Interviewer: What chemical problem does this site on a bacterial BrnT family toxin pose?

Designer: Its strands and loops mix oily and aromatic side chains with acidic groups and exposed backbone. A binder has to cover the greasy parts while giving partners to the polar groups it takes away from water. All structures and outcomes here are computational estimates, and none has been measured.

Interviewer: The target sequence is: MIKFDWDPAKAASNLRKHGVSFEEAKSVFYDEFAIQFYDASHSSDEERFLMLGMSSGAHLLLVCHCERDSGGVIRIISARKATQHESSFYGQ

The starting design, an 89-residue minibinder, is: SAREEFRRAAQRMLEKFFAANYEDAETARFNARRFVLLVQGELILFAPPEVLRRNKGFLARLLARVAGARSVEEAKRIVREGVREYARR

This is the structural model for those sequences.
């Protein structure tokens, strides 16, 4: 069974800064129309990924995450609403 | 289209590959789906239609290399590097 985790302090900071809870960000992983990218700017120690998708709150979000336990755990690192440019990739 | 055709073929292959690499079927399906989403995103970024037209065998060769991967991590690397390498040509 897939698990999600995150640093509670980062979740609180993300909510204050971006208005997006990590619970809402988790819902993006169940959007069948989402798309995913490598986050090349954070590839030194641990591969990071960006998931672009629609949330349970009907927001298009960009969710930065990494994998643990060979893909059994998804760690959410940050989440925010997609920019207009990023939104254009979703309709492709 | 070539992109739509690739997506369907990748989904079919990925379900087989991931089922062989995970004991838990729910985890295998979830991660197979995430891998398809990654391939689609990387193709959007790095392999525009004109690049794919110039390289008609690209998709077949990429899928063949993925099918030979020893792990999910190697399969991901093959897609990322292969798509970016071909986009430069």
């Amino acid at each position: 069974m897939i698990k999600f985790d995150w640093d509670p302090a980062k979740a609180a900071s993300n909510l204050r800064k971006h208005g997006v809870s990590f619970e809402e960000a988790k819902s993006v992983f169940y959007d069948e129309f989402a798309i995913q990218f490598y986050d090349a700017s954070h590839s030194s120690d641990e591969e990071r990924f960006l998931m672009l998708g629609m949330s349970s709150g009907a927001h298009l979000l960009l969710v930065c995450h990494c994998e643990r336990d060979s893909g059994g755990v998804i760690r959410i690192i940050s989440a925010r609403k997609a920019t207009q440019h990023e939104s254009s990739f979703y309709g492709q | 289209s070539a992109r739509e055709e690739f997506r369907r073929a990748a989904q079919r292959m990925l379900e087989k590959f991931f089922a062989a690499n995970y004991e838990d079927a729910e985890t295998a399906r979830f991660n197979a789906r995430r891998f398809v989403l990654l391939v689609q995103g990387e193709l959007i970024l790095f392999a525009p239609p004109e690049v794919l037209r110039r390289n008609k065998g690209f998709l077949a060769r990429l899928l063949a290399r993925v099918a030979g991967a020893r792990s999910v991590e190697e399969a991901k690397r093959i897609v990322r590097e292969g798509v970016r390498e071909y986009a430069r040509r």

How do they meet?

Designer: Mostly through the binder's second helix. Its F30, L37, L38, I44 and L45 lie against largely hydrophobic surface, while its R34 forms a salt bridge with target E67.

Interviewer: The first round makes G41->I in that helix. What happens?

Designer: It ranks far lower. Binder G41 just grazes target I35, Q36 and F37, and with isoleucine no reliable complex is predicted. The helix probably sits too close there to admit a bulky side chain.

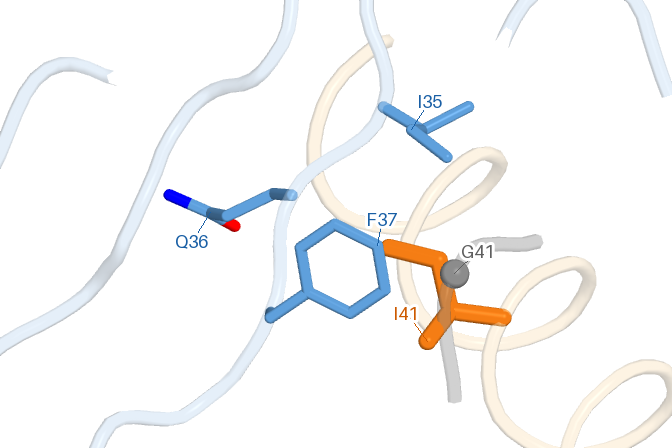
G41->I beside target I35, Q36 and F37, with the old side chain gray, the new one orange and target residues blue. Here and below, any dashes link polar atoms that lie close in one sampled model; some don't hold up in repeat predictions, and the text doesn't count them.

Interviewer: And F30->W, in the same helix?

Designer: It ranks about level, so phenylalanine stays. Tryptophan covers the same target I2, Y30 and I74 and adds F29, while two polar contacts disappear elsewhere. This patch seems to accept a larger ring without rewarding it.

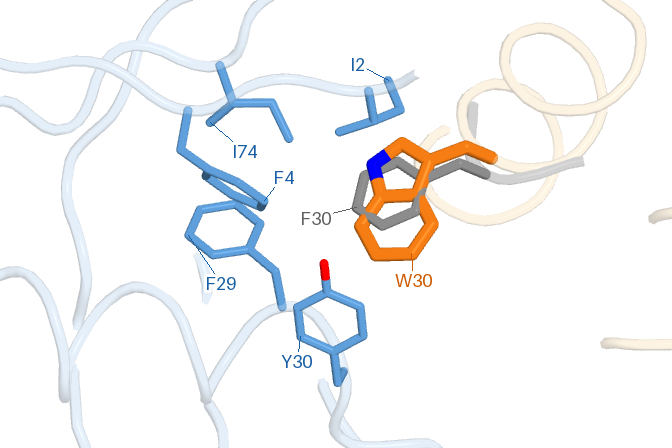
F30->W among target I2, F4, F29, Y30 and I74.

Interviewer: What about V66->I and V72->I, in the third and fourth helices?

Designer: The pair outperforms the start in silico and gives the new working design. Neither position has a steady target contact before or after, so the interface doesn't explain it. Larger side chains may fill out the binder's own core.

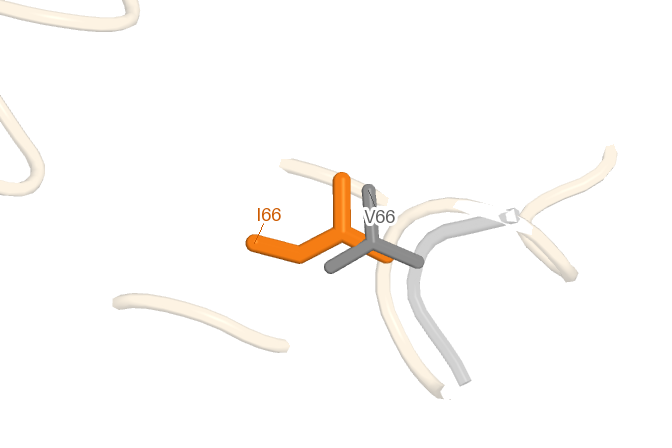
V66->I, with no target residue near enough to draw.

Interviewer: How does Y22->L fare, in the loop before the second helix?

Designer: The calculation disfavors it. Tyrosine hydrogen-bonds to the backbone of target S70, which leucine only brushes. That bond also vanishes with F30->W at no net cost, so the ring itself may matter.

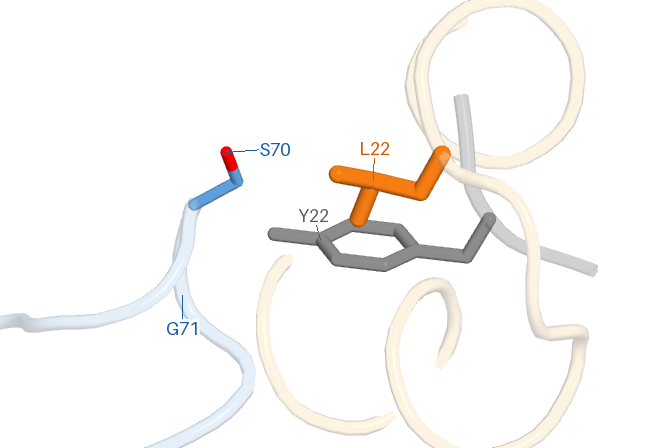
Y22->L near target S70 and G71.

Interviewer: And I44->M, late in the second helix?

Designer: The ranking is essentially unchanged, and isoleucine stays. Both side chains rest against target I35, F89 and Q92, suggesting that a flexible hydrophobic group of similar size can do the same job.

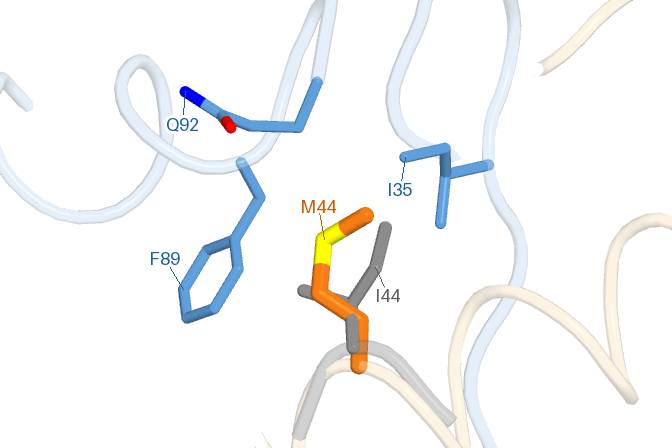
I44->M beside target I35, F89 and Q92.

Interviewer: This round pairs D24->T in the loop with L38->Y in the second helix. The result?

Designer: It underperforms the working design in silico. Threonine drops the aspartate's hydrogen bond to the backbone of target M1. The new tyrosine keeps leucine's neighbors, target Q36, F37, Y38 and F49, but polar contacts around it rearrange. Either edit could be responsible.

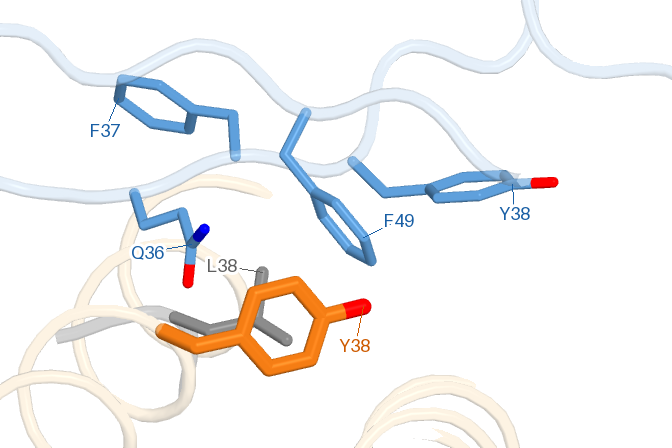
Binder L38->Y with target Q36, F37, Y38 and F49.

Interviewer: What does K76->A do, in the fourth helix?

Designer: It ranks much lower. Alanine still touches target F49, but the salt bridge to target E67 is gone, as is a hydrogen bond from this position's backbone to target Y38. A positive charge plausibly suits this acidic neighborhood.

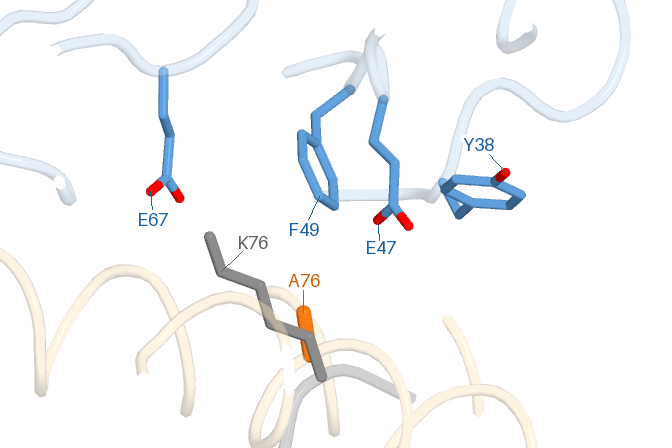
K76->A with target Y38, E47, F49 and E67.

Interviewer: And D24->P with L38->F?

Designer: That pair is strongly disfavored by the calculation. No dependable binding arrangement emerges, so the bond to target M1 and the packing around target F37 can't be followed. Proline may constrain the loop, or the rigid ring may crowd the leucine's site.

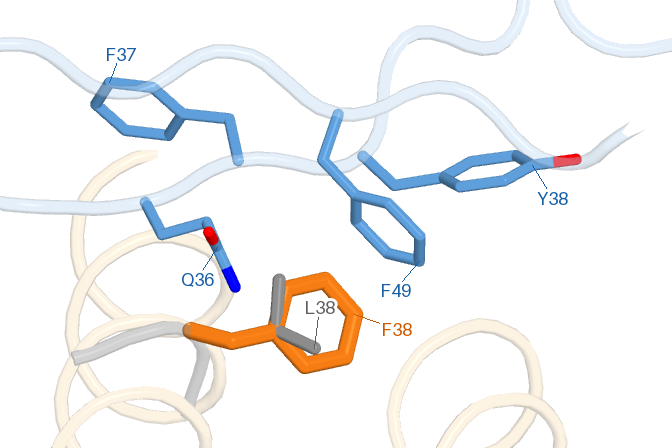
L38->F with target Q36, F37, Y38 and F49.

Interviewer: What about L59->F and R61->E, in the third helix?

Designer: Together they rank lower. Neither position holds a target contact before or after, yet binder F30 loses target I74 and binder I44 loses target I35, while binder R3 gains target Q92. Added bulk or reversed charge might act indirectly through the fold.

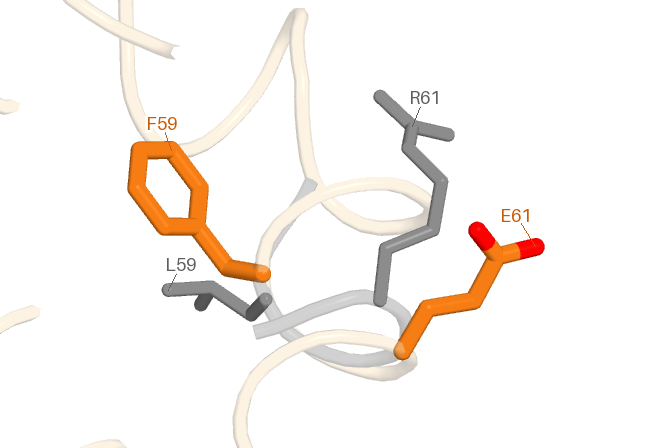
L59->F and R61->E, with no target residue within drawing range.

Interviewer: How do F30->V and R34->V do together?

Designer: They underperform by a wide margin in silico, and the binder can't be placed with confidence. Valine is probably too short to replace either the ring on target I2, Y30 and I74 or the arginine, whose charge pairs with target E67.

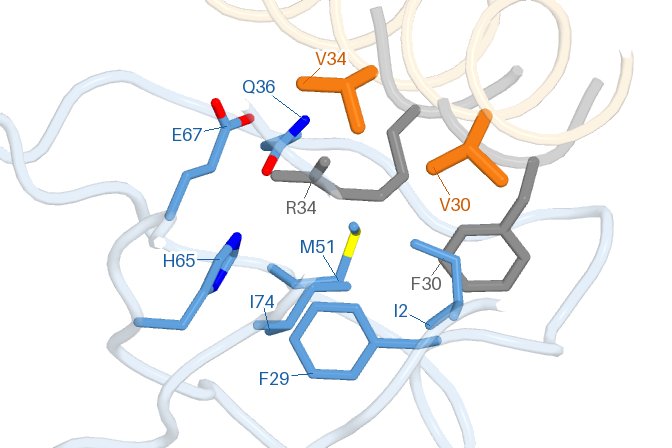
R34->V and F30->V overlaid on the earlier pose, with target I2, F29, Q36, M51, H65, E67 and I74.

Interviewer: And R34->V with G41->R?

Designer: This ranks far lower, with no trustworthy complex. It removes an arginine that pairs with target E67 and puts one where glycine lies close to the target strand. Both changes could hurt, and this round can't separate them.

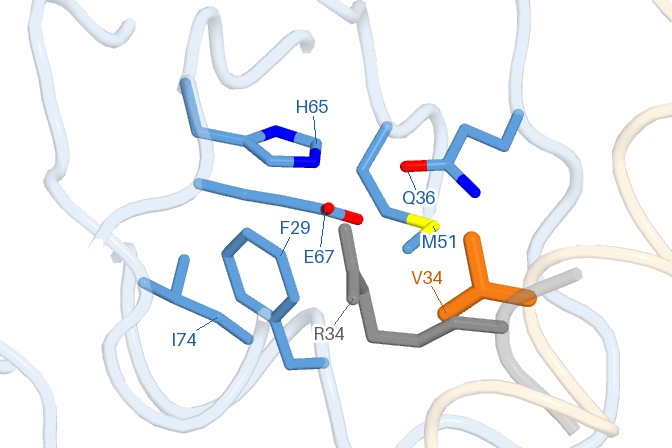
R34->V overlaid on the earlier pose, with target F29, Q36, M51, H65, E67 and I74.

Interviewer: What comes of T27->N with F30->Y, early in the second helix?

Designer: The calculation heavily disfavors them and leaves the binding mode uncertain. In the working design, T27 bonds to the backbone of target M1 and shares target I2 with binder F30. Asparagine may fit that corner poorly, or tyrosine may bury an unpartnered hydroxyl.

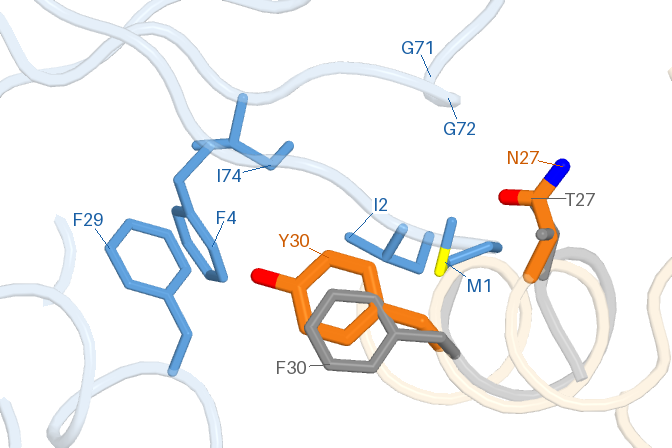
F30->Y and T27->N with target M1, I2, F4, F29, G71, G72 and I74.

Interviewer: And F30->L with R34->L?

Designer: They rank far below the working design, again without a credible pose. Leucine is longer than valine, but supplies neither an aromatic face for target Y30 nor a charge for target E67.

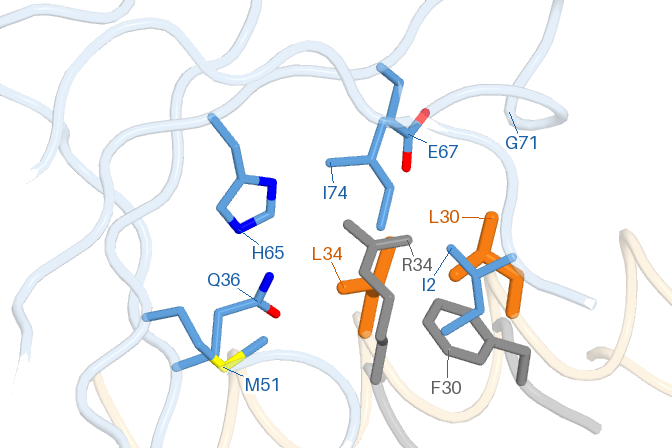
R34->L and F30->L with target I2, Q36, M51, H65, E67, G71 and I74.

Interviewer: What if F30->L comes with I44->L?

Designer: That underperforms in silico. Binder L44 keeps the isoleucine's partners, but L30 holds only target I2, giving up Y30 and I74. This points toward the missing ring without isolating it. The steeper drop in the previous round suggests that losing binder R34 carries its own cost.

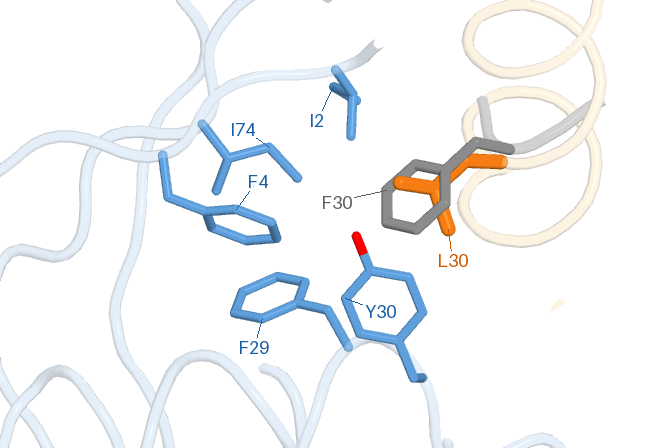
F30->L among target I2, F4, F29, Y30 and I74.

Interviewer: How does G41->W compare?

Designer: It is sharply disfavored by the calculation. Tryptophan presses on target I35, Q36, F37 and F89, but the binder shifts, and its L37 loses a backbone-to-backbone hydrogen bond with target Q36. As with isoleucine, bulk here appears to prevent close seating, even though it adds contacts.

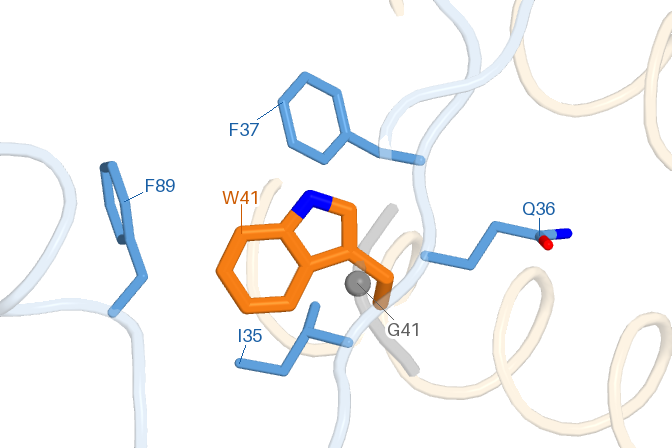
G41->W beside target I35, Q36, F37 and F89.

Interviewer: And A47->G, in the loop after the second helix?

Designer: It ranks higher and joins the working design. Neither residue steadily touches the target. Elsewhere, binder R3 reaches target F89 and Q92, and binder K76 pairs with target E47, while binder Y22, F30 and I44 each lose a contact. A more flexible turn may let the helices settle differently.

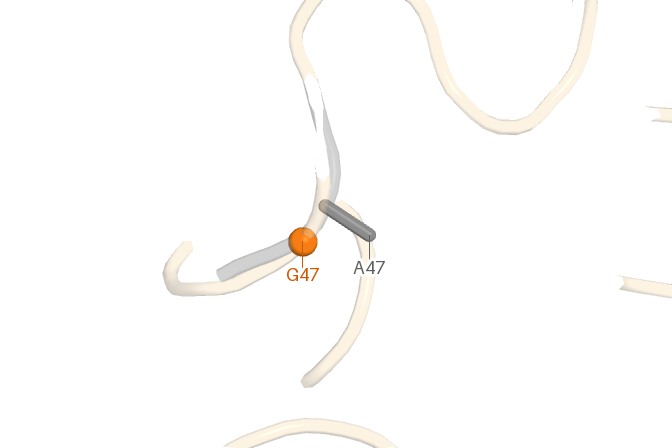
A47->G, with no target residue close enough to show.

Interviewer: What about Q40->A in the second helix with K56->R in the third?

Designer: They greatly outperform the working design in silico, and both are kept. Glutamine only skims target A34 and I35, and alanine just I35. Unlike lysine, the arginine lies against target Q92 and hydrogen-bonds to its backbone. Binder F6 and A9 also settle onto target Y38, though binder R3 lets go. Arginine's reach and alanine's small, helix-friendly shape could both help, so neither gets sole credit.

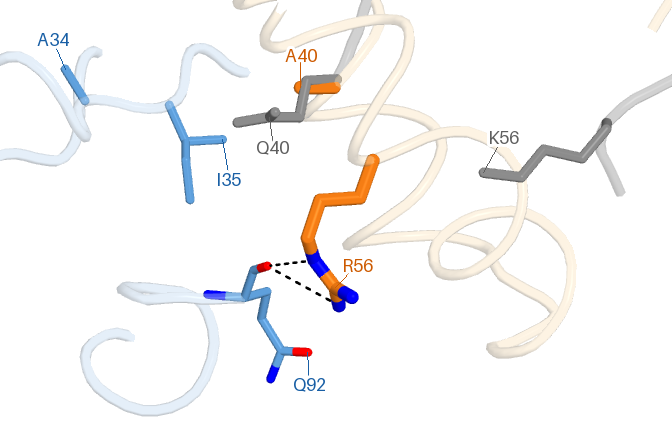
Q40->A and K56->R with target A34, I35 and Q92.

Interviewer: And I44->T?

Designer: It ranks much lower. Threonine keeps target F89 but loses I35 and Q92. Since methionine is tolerated here, the likely need is for a sizable nonpolar side chain, and threonine is smaller and more polar.

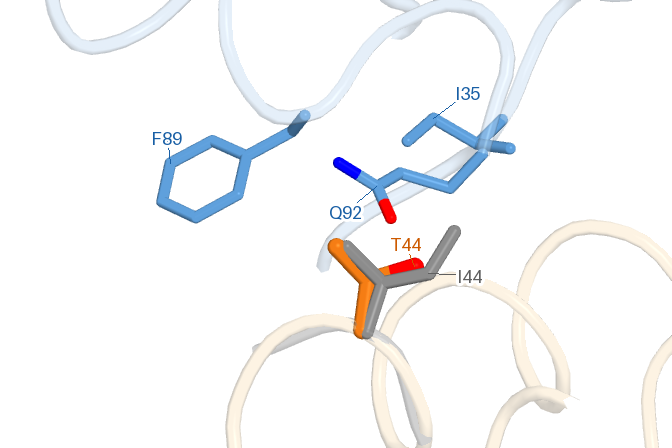
I44->T beside target I35, F89 and Q92.

Interviewer: Which design comes out best overall?

Designer: The one carrying V66->I, V72->I, A47->G, Q40->A and K56->R. It ranks far above the start, with a confidently predicted interface. Its sequence is: SAREEFRRAAQRMLEKFFAANYEDAETARFNARRFVLLVAGELILFGPPEVLRRNRGFLARLLARIAGARSIEEAKRIVREGVREYARR

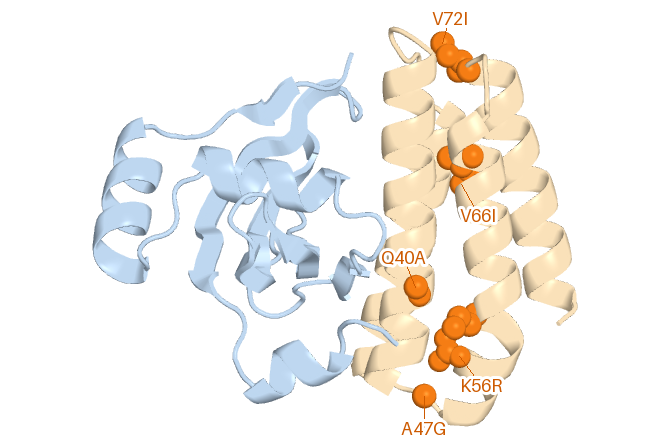
The whole final complex, with the target pale blue, the binder pale orange and side chains that differ from the start as orange spheres.

Interviewer: So what does this target want from a binder?

Designer: The predictions favor a closely seated helix with a hydrophobic face. That means phenylalanine or tryptophan at binder position 30 for the patch around target I2 and Y30, leucines at 37, 38 and 45 along the target strand, and isoleucine or methionine at 44 against target I35 and F89. From the first helix, binder F6, A9 and M13 extend the cover over target F37, Y38 and F49.

Around that face, they favor polar partners. Binder D24, T27, N31, R33 and R56 hydrogen-bond to target backbone, while binder R34 and R12 pair with target E67 and E47, respectively. Several of these roles rest on the modelled structure alone. Binder Y22 and K76 look worth keeping, although neither has a steady contact in the final complex.

The calculation argues against bulk at binder G41, a small polar residue at 44, and combinations that strip the ring from 30 or the charge from 34. It also rewards some edits away from the interface, such as glycine at 47 and the isoleucine pair at 66 and 72.